Designing a minibinder against an M24 family metallopeptidase

The target is an M24 family metallopeptidase from Burkholderiaceae.

Target sequence: MLQKGDLLAFDTDMVGPYGYCSDISRTWLVGDSRPSDEQRKLYELAYSQVHYNMDLLRPGMTFKEFADRAWTIPDQYIKNRYCCLAHGIGMVDEYPSIAHQADWDSAGYDGRFEAGMTVCVESYIGAEGGTEGVKLEQQVVIGERGCVSLTGCGFETDWL

Starting binder sequence: GILRITVVIRGETLVAEAGITEEEAHSKEAVRRIIRRLLQELLAEYPNLMSEEIIDLPINKLFN

Backbone model:
């Protein structure tokens, strides 16, 4: 049943015959409602997670270094974290997949970011025991002075 | 190529996908049209969860 003020998460991905991939996620409110204080908090944390991790990316950084330095997920949200911090995009849809530090022993494998790599930086914030969450994902290319966004689709900065 | 959309609302995950040509993938107007088509398919399949408001929201945000 549709309700005004529900969160809507929307993900689009596109894979072309020559390895062109696009993968972005946004979360919005249904209707013209203002977000609740809790919805704003979830969004602010997800926004912080994705942008903090985007700002870490540099050529030469290893996946382990990225995982060790990534935005610290508060304890109440860590159980519902997304399955990876970031993943590659191109001819192989999600390779490499960069494990969270918490998952490193079971799912981590090391490697190194290089200039020109295209990655999707992932975020999900949902409280343990809660029914709502915010998913954000940004596609970037890694450059010598940091990453550059590949999409013009903005974030809900008025909620921050 | 394949274009896939995933919509999550009130804990329900809805997925639709379509074939897309390389020419279509480089056209904002073509991608918009395909996404709207996929959202219309979800409306027809899940009328208790989808509505014109939910269909219009991604279109207005992504292509505005």
């Amino acid at each position: 049943m549709l309700q005004k003020g529900d969160l809507l998460a929307f993900d689009t991905d596109m894979v072309g015959p020559y390895g062109y991939c696009s993968d972005i996620s946004r979360t919005w409110l249904v209707g013209d409602s203002r977000p609740s204080d809790e919805q704003r908090k979830l969004y602010e944390l997800a926004y912080s997670q994705v942008h903090y991790n985007m700002d870490l990316l540099r050529p030469g950084m290893t996946f382990k270094e990225f995982a060790d330095r990534a935005w610290t997920i508060p304890d109440q949200y860590i159980k519902n974290r997304y399955c990876c911090l970031a993943h590659g995009i191109g001819m192989v849809d999600e390779y490499p997949s960069i494990a969270h530090q918490a998952d490193w022993d079971s799912a981590g494998y090391d490697g190194r970011f290089e200039a020109g790599m295209t990655v999707c930086v992932e975020s999900y914030i949902g409280a343990e025991g809660g029914t709502e969450g915010v998913k954000l994902e940004q596609q970037v290319v890694i450059g010598e002075r940091g990453c550059v966004s590949l999409t013009g689709c903005g974030f809900e900065t008025d909620w921050l | 190529g394949i274009l896939r959309i995933t919509v999550v609302i009130r804990g329900e995950t809805l997925v639709a996908e379509a074939g897309i040509t390389e020419e279509e993938a480089h056209s904002k107007e073509a991608v918009r049209r395909i996404i709207r088509r996929l959202l219309q398919e979800l409306l027809a399949e899940y009328p208790n969860l989808m509505s014109e408001e939910i269909i219009d929201l991604p279109i207005n945000k992504l292509f505005n």

Every structure and every effect on binding here is computed, not measured.

Weaker or stronger: the starting binder with R4K and K61I? Prediction: weaker. In the starting design, our first reference, R4 forms a salt bridge with target D13, while K61 lies against target W28 and pairs with target E156. Lysine keeps the charge at position 4, but isoleucine removes it at 61. That may be the cost, though the variant cannot be placed reliably on the target.

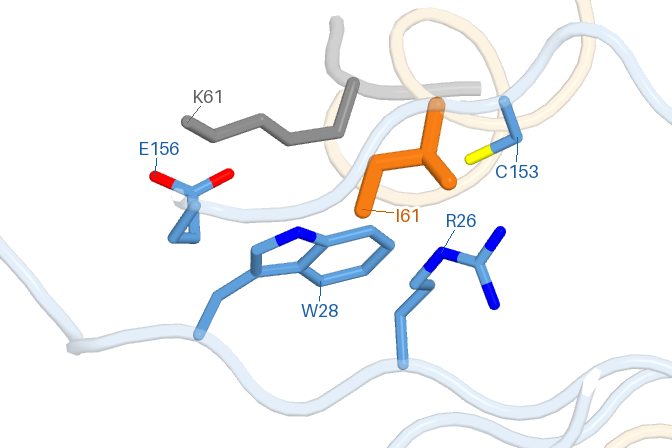
K61I overlaid on the earlier pose, with the old side chain gray, the new one orange, and target R26, W28, C153 and E156 blue. Only one of the repeated predictions is pictured each time, with dashes for its possible hydrogen bonds; only those that persist from model to model count as bonds in the text.

Are G1P, I9L, A30G and P58V tolerated without loss of affinity? Prediction: yes, and affinity even improves. L9 keeps its predecessor's contact with target L8 and trades target D6 for L2, a better match for a hydrophobic side chain. V58 rests on target F10 and W28, as the proline did, and may suit the binder's third helix better. P1 only grazes the target, and G30 makes no lasting contact. Elsewhere, binder A25 gains a backbone hydrogen bond with target Y20, while binder L57 loosens from target W28. No single mutation can take the credit, and all four enter the new reference.

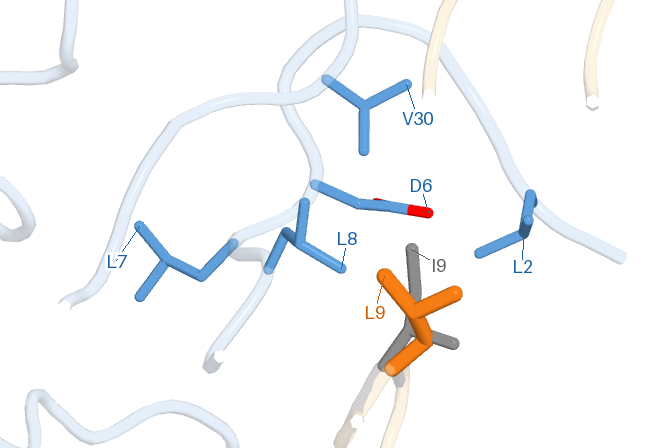
I9L beside target L2, D6, L7, L8 and V30.

Relative to the reference, is the variant with R4H and V8D a tighter or a looser binder? Prediction: tighter. Both positions lie on the binder's first strand and keep their backbone hydrogen bonds, to target D13 and A9 respectively. H4 adds packing against target D13, while D8 gives up the valine's packing on target A9. Strand pairing uses the backbone, which may be why such different side chains fit, but the contacts do not clearly explain the gain. Both mutations are carried forward.

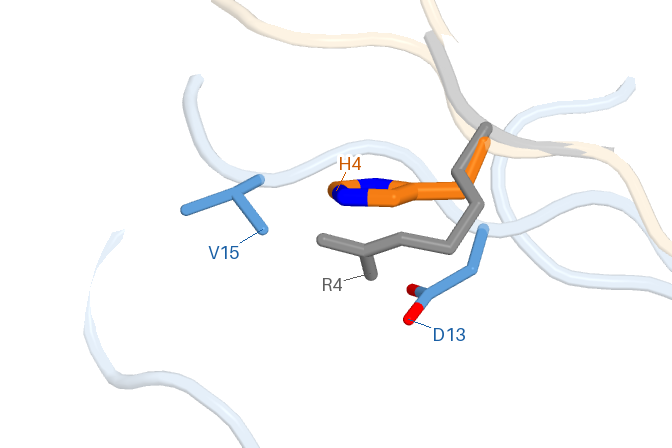
R4H beside target D13 and V15.

Weaker or stronger: the binder with A25Y and L57N? Prediction: much weaker. In the first helix, Y25 still touches target M14 but lacks the alanine's backbone hydrogen bond with target Y20, perhaps because the ring needs more room. Position 57, in the third helix, only skims the target before and after. Asparagine is a poorer helix former than leucine, however, so either mutation could be responsible.

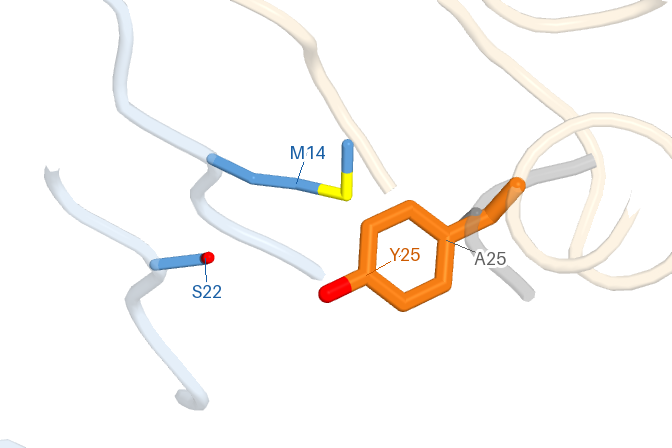
A25Y beside target M14 and S22.

Can the binder take P1G and V58P without losing affinity? Prediction: no, a great deal is lost. This step restores two starting residues, and no dependable binding pose emerges. In the reference, P1 sits against target M14, and V58 against target F10 and W28. Glycine has no side chain to pack, and proline can strain a helix. The result suggests that at least one of P1 and V58 matters in this design.

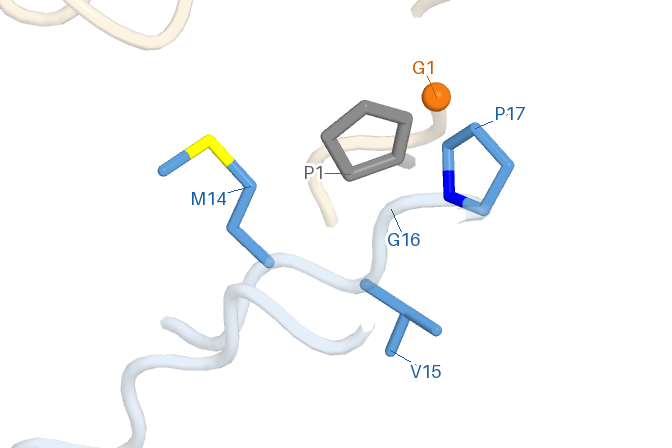
P1G beside target M14, V15, G16 and P17.

Do K28P and L49I make a tighter or a looser binder than the reference? Prediction: tighter. K28, in the second helix, leaned on target Y20, and L49, in a loop, brushed target Q3. Neither replacement keeps a regular contact. Binder L57 now meets target V30, but other contacts go, including the hydrogen bond from binder A25 to target Y20. The contacts leave the gain unexplained, and it may come from the binder's own shape. This variant becomes the reference.

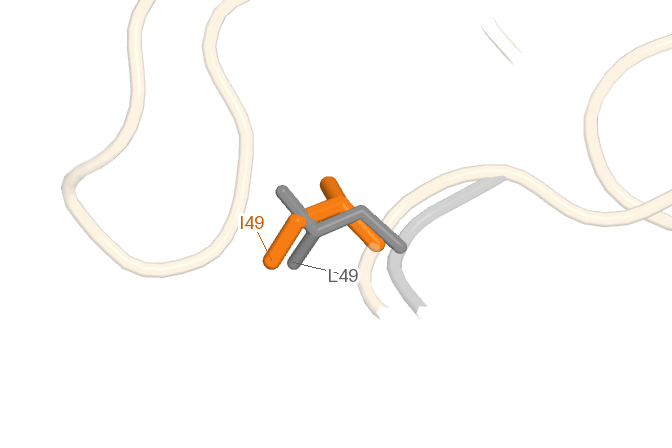
L49I, with no target residue near enough to be drawn.

Weaker or stronger: the binder with I5E and I54F? Prediction: much weaker. The variant has no convincing position on the target. In the reference, I5 reaches from the first strand to target F10, and I54 from the third helix to target V30. Burying a charged glutamate against an aromatic ring is probably costly, although the larger side chain at 54 may contribute too.

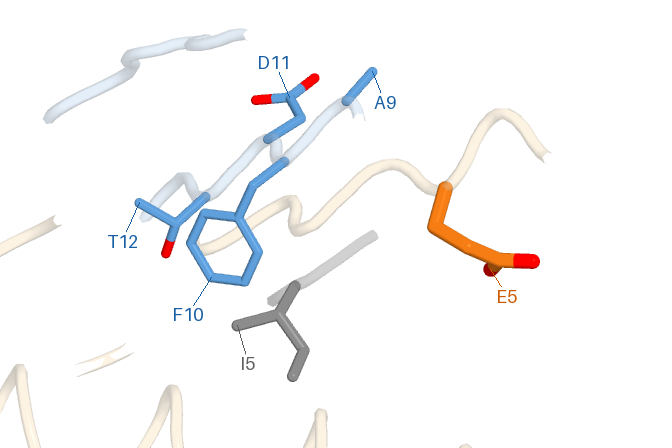
I5E overlaid on the earlier pose, beside target A9, F10, D11 and T12.

Are I2Q and V7W tolerated without loss of affinity? Prediction: no, affinity falls sharply. Both sit on the first strand, where I2 pairs its backbone with target V15 and V7 nestles against target L8 and F10. Tryptophan may be too large for the valine's space, but the variant's pose is too uncertain to show this or to rule out the glutamine.

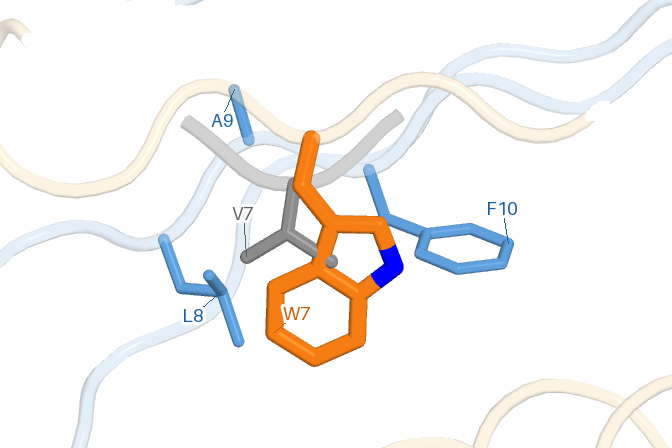
V7W beside target L8, A9 and F10.

Compared with the reference, is the variant with P1F, H4Y, D8F and I54F tighter or looser? Prediction: far looser. In the reference, P1 touches target M14, G16 and P17, H4 and D8 hydrogen bond to the target's strand, and I54 meets target V30. With large aromatic rings at all four sites, no reliable complex is found. Extra hydrophobic surface may simply have nowhere to fit.

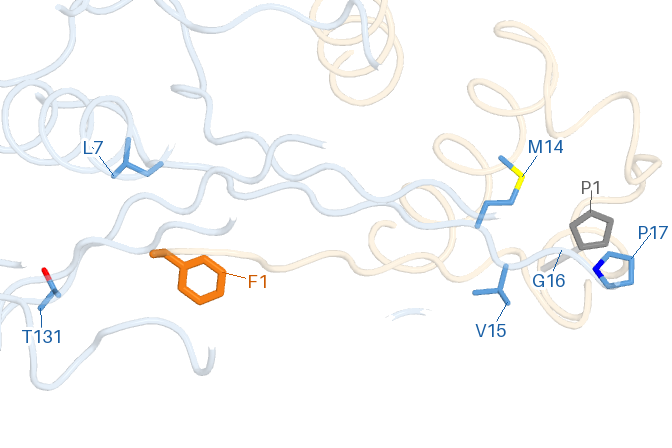
P1F overlaid on the earlier pose, with target residues including M14, V15, G16 and P17.

Weaker or stronger: the binder with R10A and E22R? Prediction: weaker. R10, in the loop after the first strand, lies against target D6, whereas A10 touches target Q3. In the first helix, R22 settles on target P17, which the glutamate hardly reached. Losing a positive side chain next to the target's aspartate plausibly outweighs that added packing.

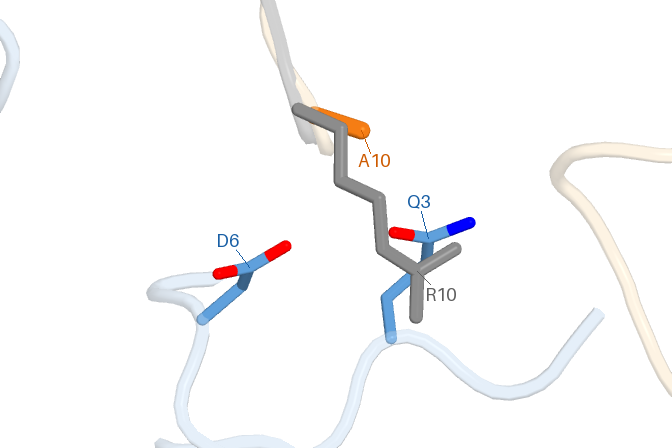
R10A beside target Q3 and D6.

Does the binder accept L3F and I54Y with its affinity intact? Prediction: no, the loss is large. On the first strand, F3 presses against target T12 and M14, which the leucine only grazed. Y54 keeps the contact with target V30, but nearby binder L57 loses its own. The rings may crowd their neighbors, though these modest contact changes do not account for so large a drop.

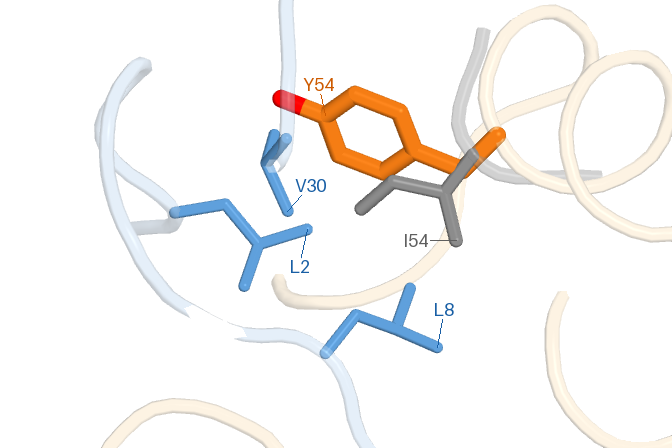
I54Y beside target L2, L8 and V30.

Relative to the reference, do I2Y and V58F give tighter or looser binding? Prediction: far looser. V58 fits against target L8, F10 and W28, and a phenylalanine could overfill that space and push the third helix away. Tyrosine could in principle keep position 2's backbone bond with target V15, but there is no trustworthy pose in which to check either idea.

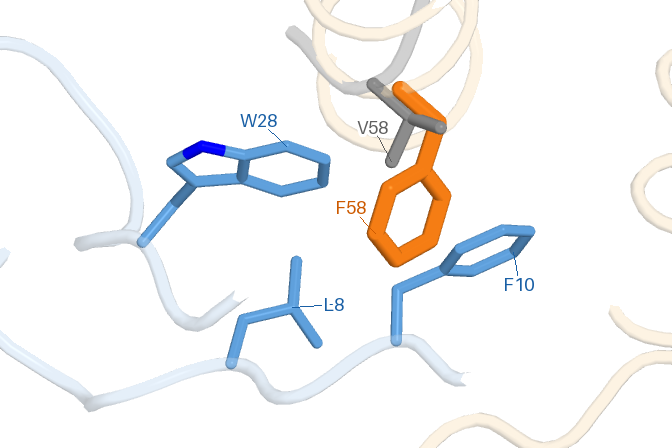
V58F beside target L8, F10 and W28.

Weaker or stronger: the binder with P1V, L3R, E53K and V58H? Prediction: much weaker. The model cannot settle on a complex. In the reference, L3 lightly touches target T12, D13 and M14, and E53 in the third helix just reaches target G31, while P1 and V58 pack more firmly. A larger, polar histidine facing target L8, F10 and W28 is a reasonable suspect, but it is one of four changes.

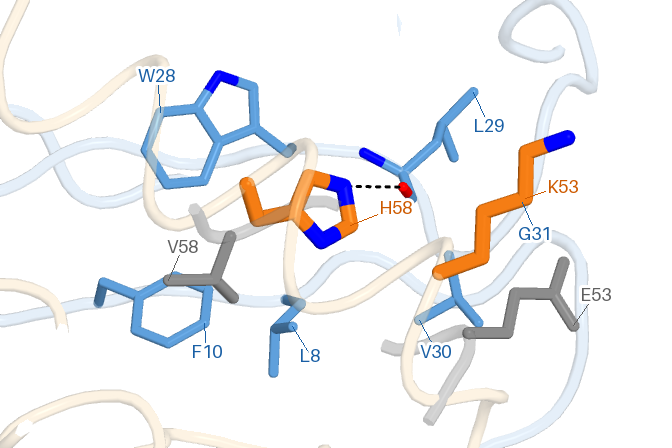
V58H and E53K beside target L8, F10, W28, L29, V30 and G31.

Are L3I, I5A, R10Q and K61Q tolerated without loss of affinity? Prediction: no, much of it is lost. I3 meets target M14, and Q10 hydrogen bonds to target D6. A5 still touches target F10, though with far less side chain to bury. Q61 stays on target W28 but loses the salt bridge with target E156. Thinner packing and the removal of two positive charges near target acids could each contribute.

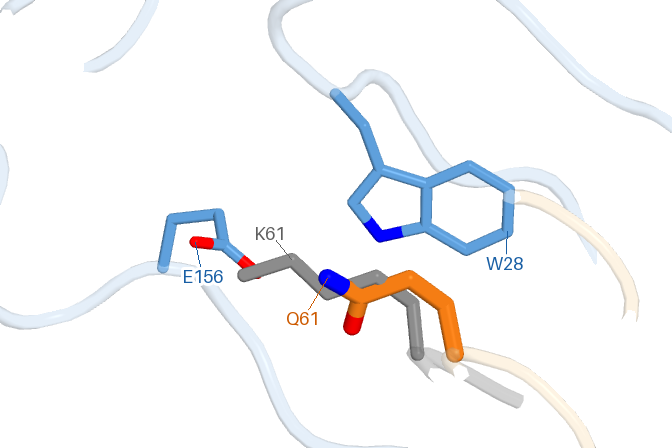
K61Q beside target W28 and E156.

Is the variant with P1R, A25S, L57V and L62F tighter or looser than the reference? Prediction: looser. In the third helix, F62 adds target T12, I24 and C153 to the leucine's partners, target F10 and W28, and position 57 moves from target V30 to L8 and W28. S25 stays on target M14. However, binder V7 and V58 both lose target L8, and R1 keeps only target P17. The new packing seems to come at the expense of the existing fit.

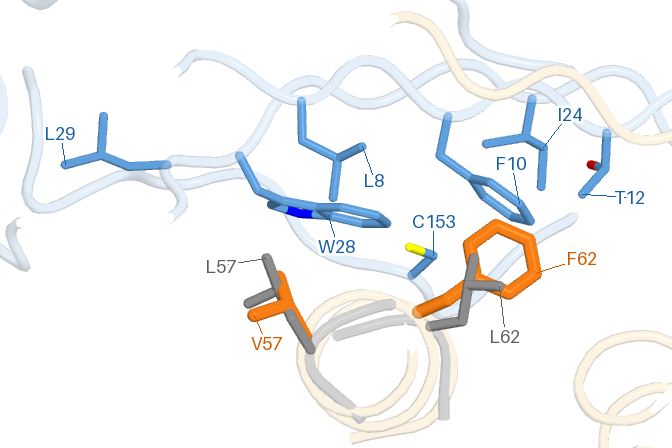
L62F and L57V with target residues including L8, F10, T12, I24, W28 and C153.

Weaker or stronger: the binder with V7K and L62M? Prediction: much weaker. K7 leaves the valine's site on target L8 and F10 to form a salt bridge with target D6, and M62 keeps target F10 but loses W28. The strand pairing slips by two residues: binder I2 now bonds to target D13 instead of V15, and binder H4 to target D11 instead of D13. A charge on the strand's hydrophobic face probably favors this shift.

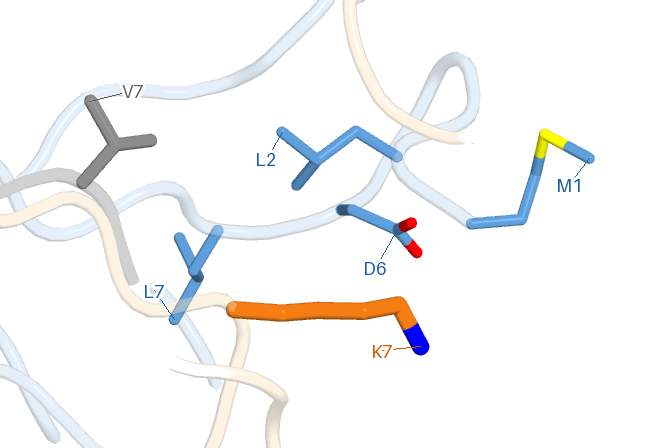
V7K with the old binder overlaid on the new pose, beside target M1, L2, D6 and L7.

Can I2V and I54Q be made without losing affinity? Prediction: no, it drops steeply. Valine is a mild change at position 2, which pairs with target V15 through its backbone, while glutamine puts a polar group where I54 rested on target V30. The latter looks more disruptive, but the pose is unreliable and the other variants at position 2 also fare badly, so neither mutation is cleared.

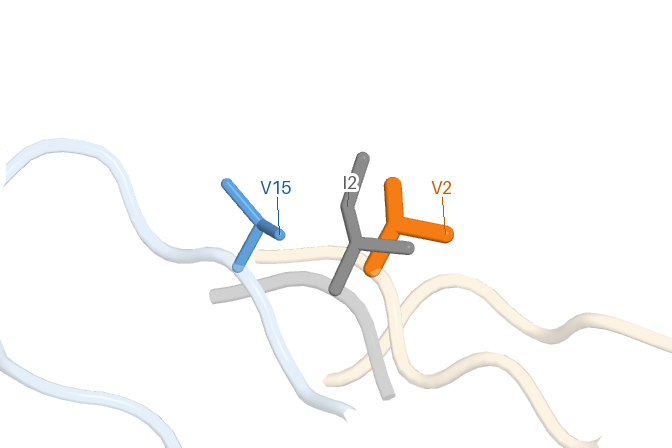
I2V beside target V15.

Relative to the reference, is the binder with P1E and E53M tighter or looser? Prediction: looser. E1 keeps target P17 but loses the proline's contacts with target M14 and G16. Position 53 merely exchanges a faint touch on target G31 for one on target V30. The reduced packing at the start of the strand is the likelier cause.

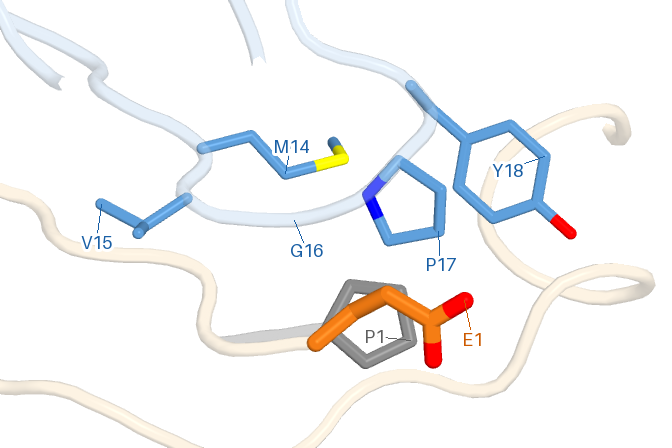
P1E beside target M14, V15, G16, P17 and Y18.

The best design overall carries G1P, R4H, V8D, I9L, K28P, A30G, L49I and P58V. It is predicted to bind far better than the starting binder, with a confidently modelled interface.

Final binder sequence: PILHITVDLRGETLVAEAGITEEEAHSPEGVRRIIRRLLQELLAEYPNIMSEEIIDLVINKLFN

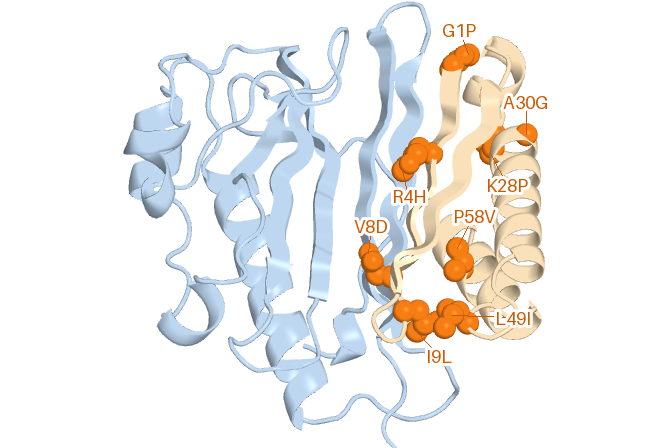
The final complex, with the target pale blue, the binder pale orange and side chains that differ from the start as orange spheres.

What does this target want from a binder? The predictions favor a strand paired with the target's own, with backbone hydrogen bonds from binder positions 2, 4, 6 and 8 to target V15, D13, D11 and A9. Polar side chains suit positions 4, 6 and 8, while isoleucine remains the preferred choice at 2.

Alongside that pairing, they favor aliphatic side chains of moderate size. Binder I5, V7, L9, V58 and L62 cover the patch formed by target L8, F10 and W28, and binder I54 and L57 meet target V30. Binder P1, I20 and the small A25 gather around target M14. At the edges, positive side chains appear useful, with binder R10 beside target D6 and binder K61 paired with target E156.

Since every step combines mutations, these preferences are inferences. Taken together, the predictions argue against charges at binder positions 5 and 7, bulky rings at 7, 25, 54 and 58, and giving up P1, R10 or K61. They favor a snug hydrophobic fit and an unshifted strand over simply adding contacts.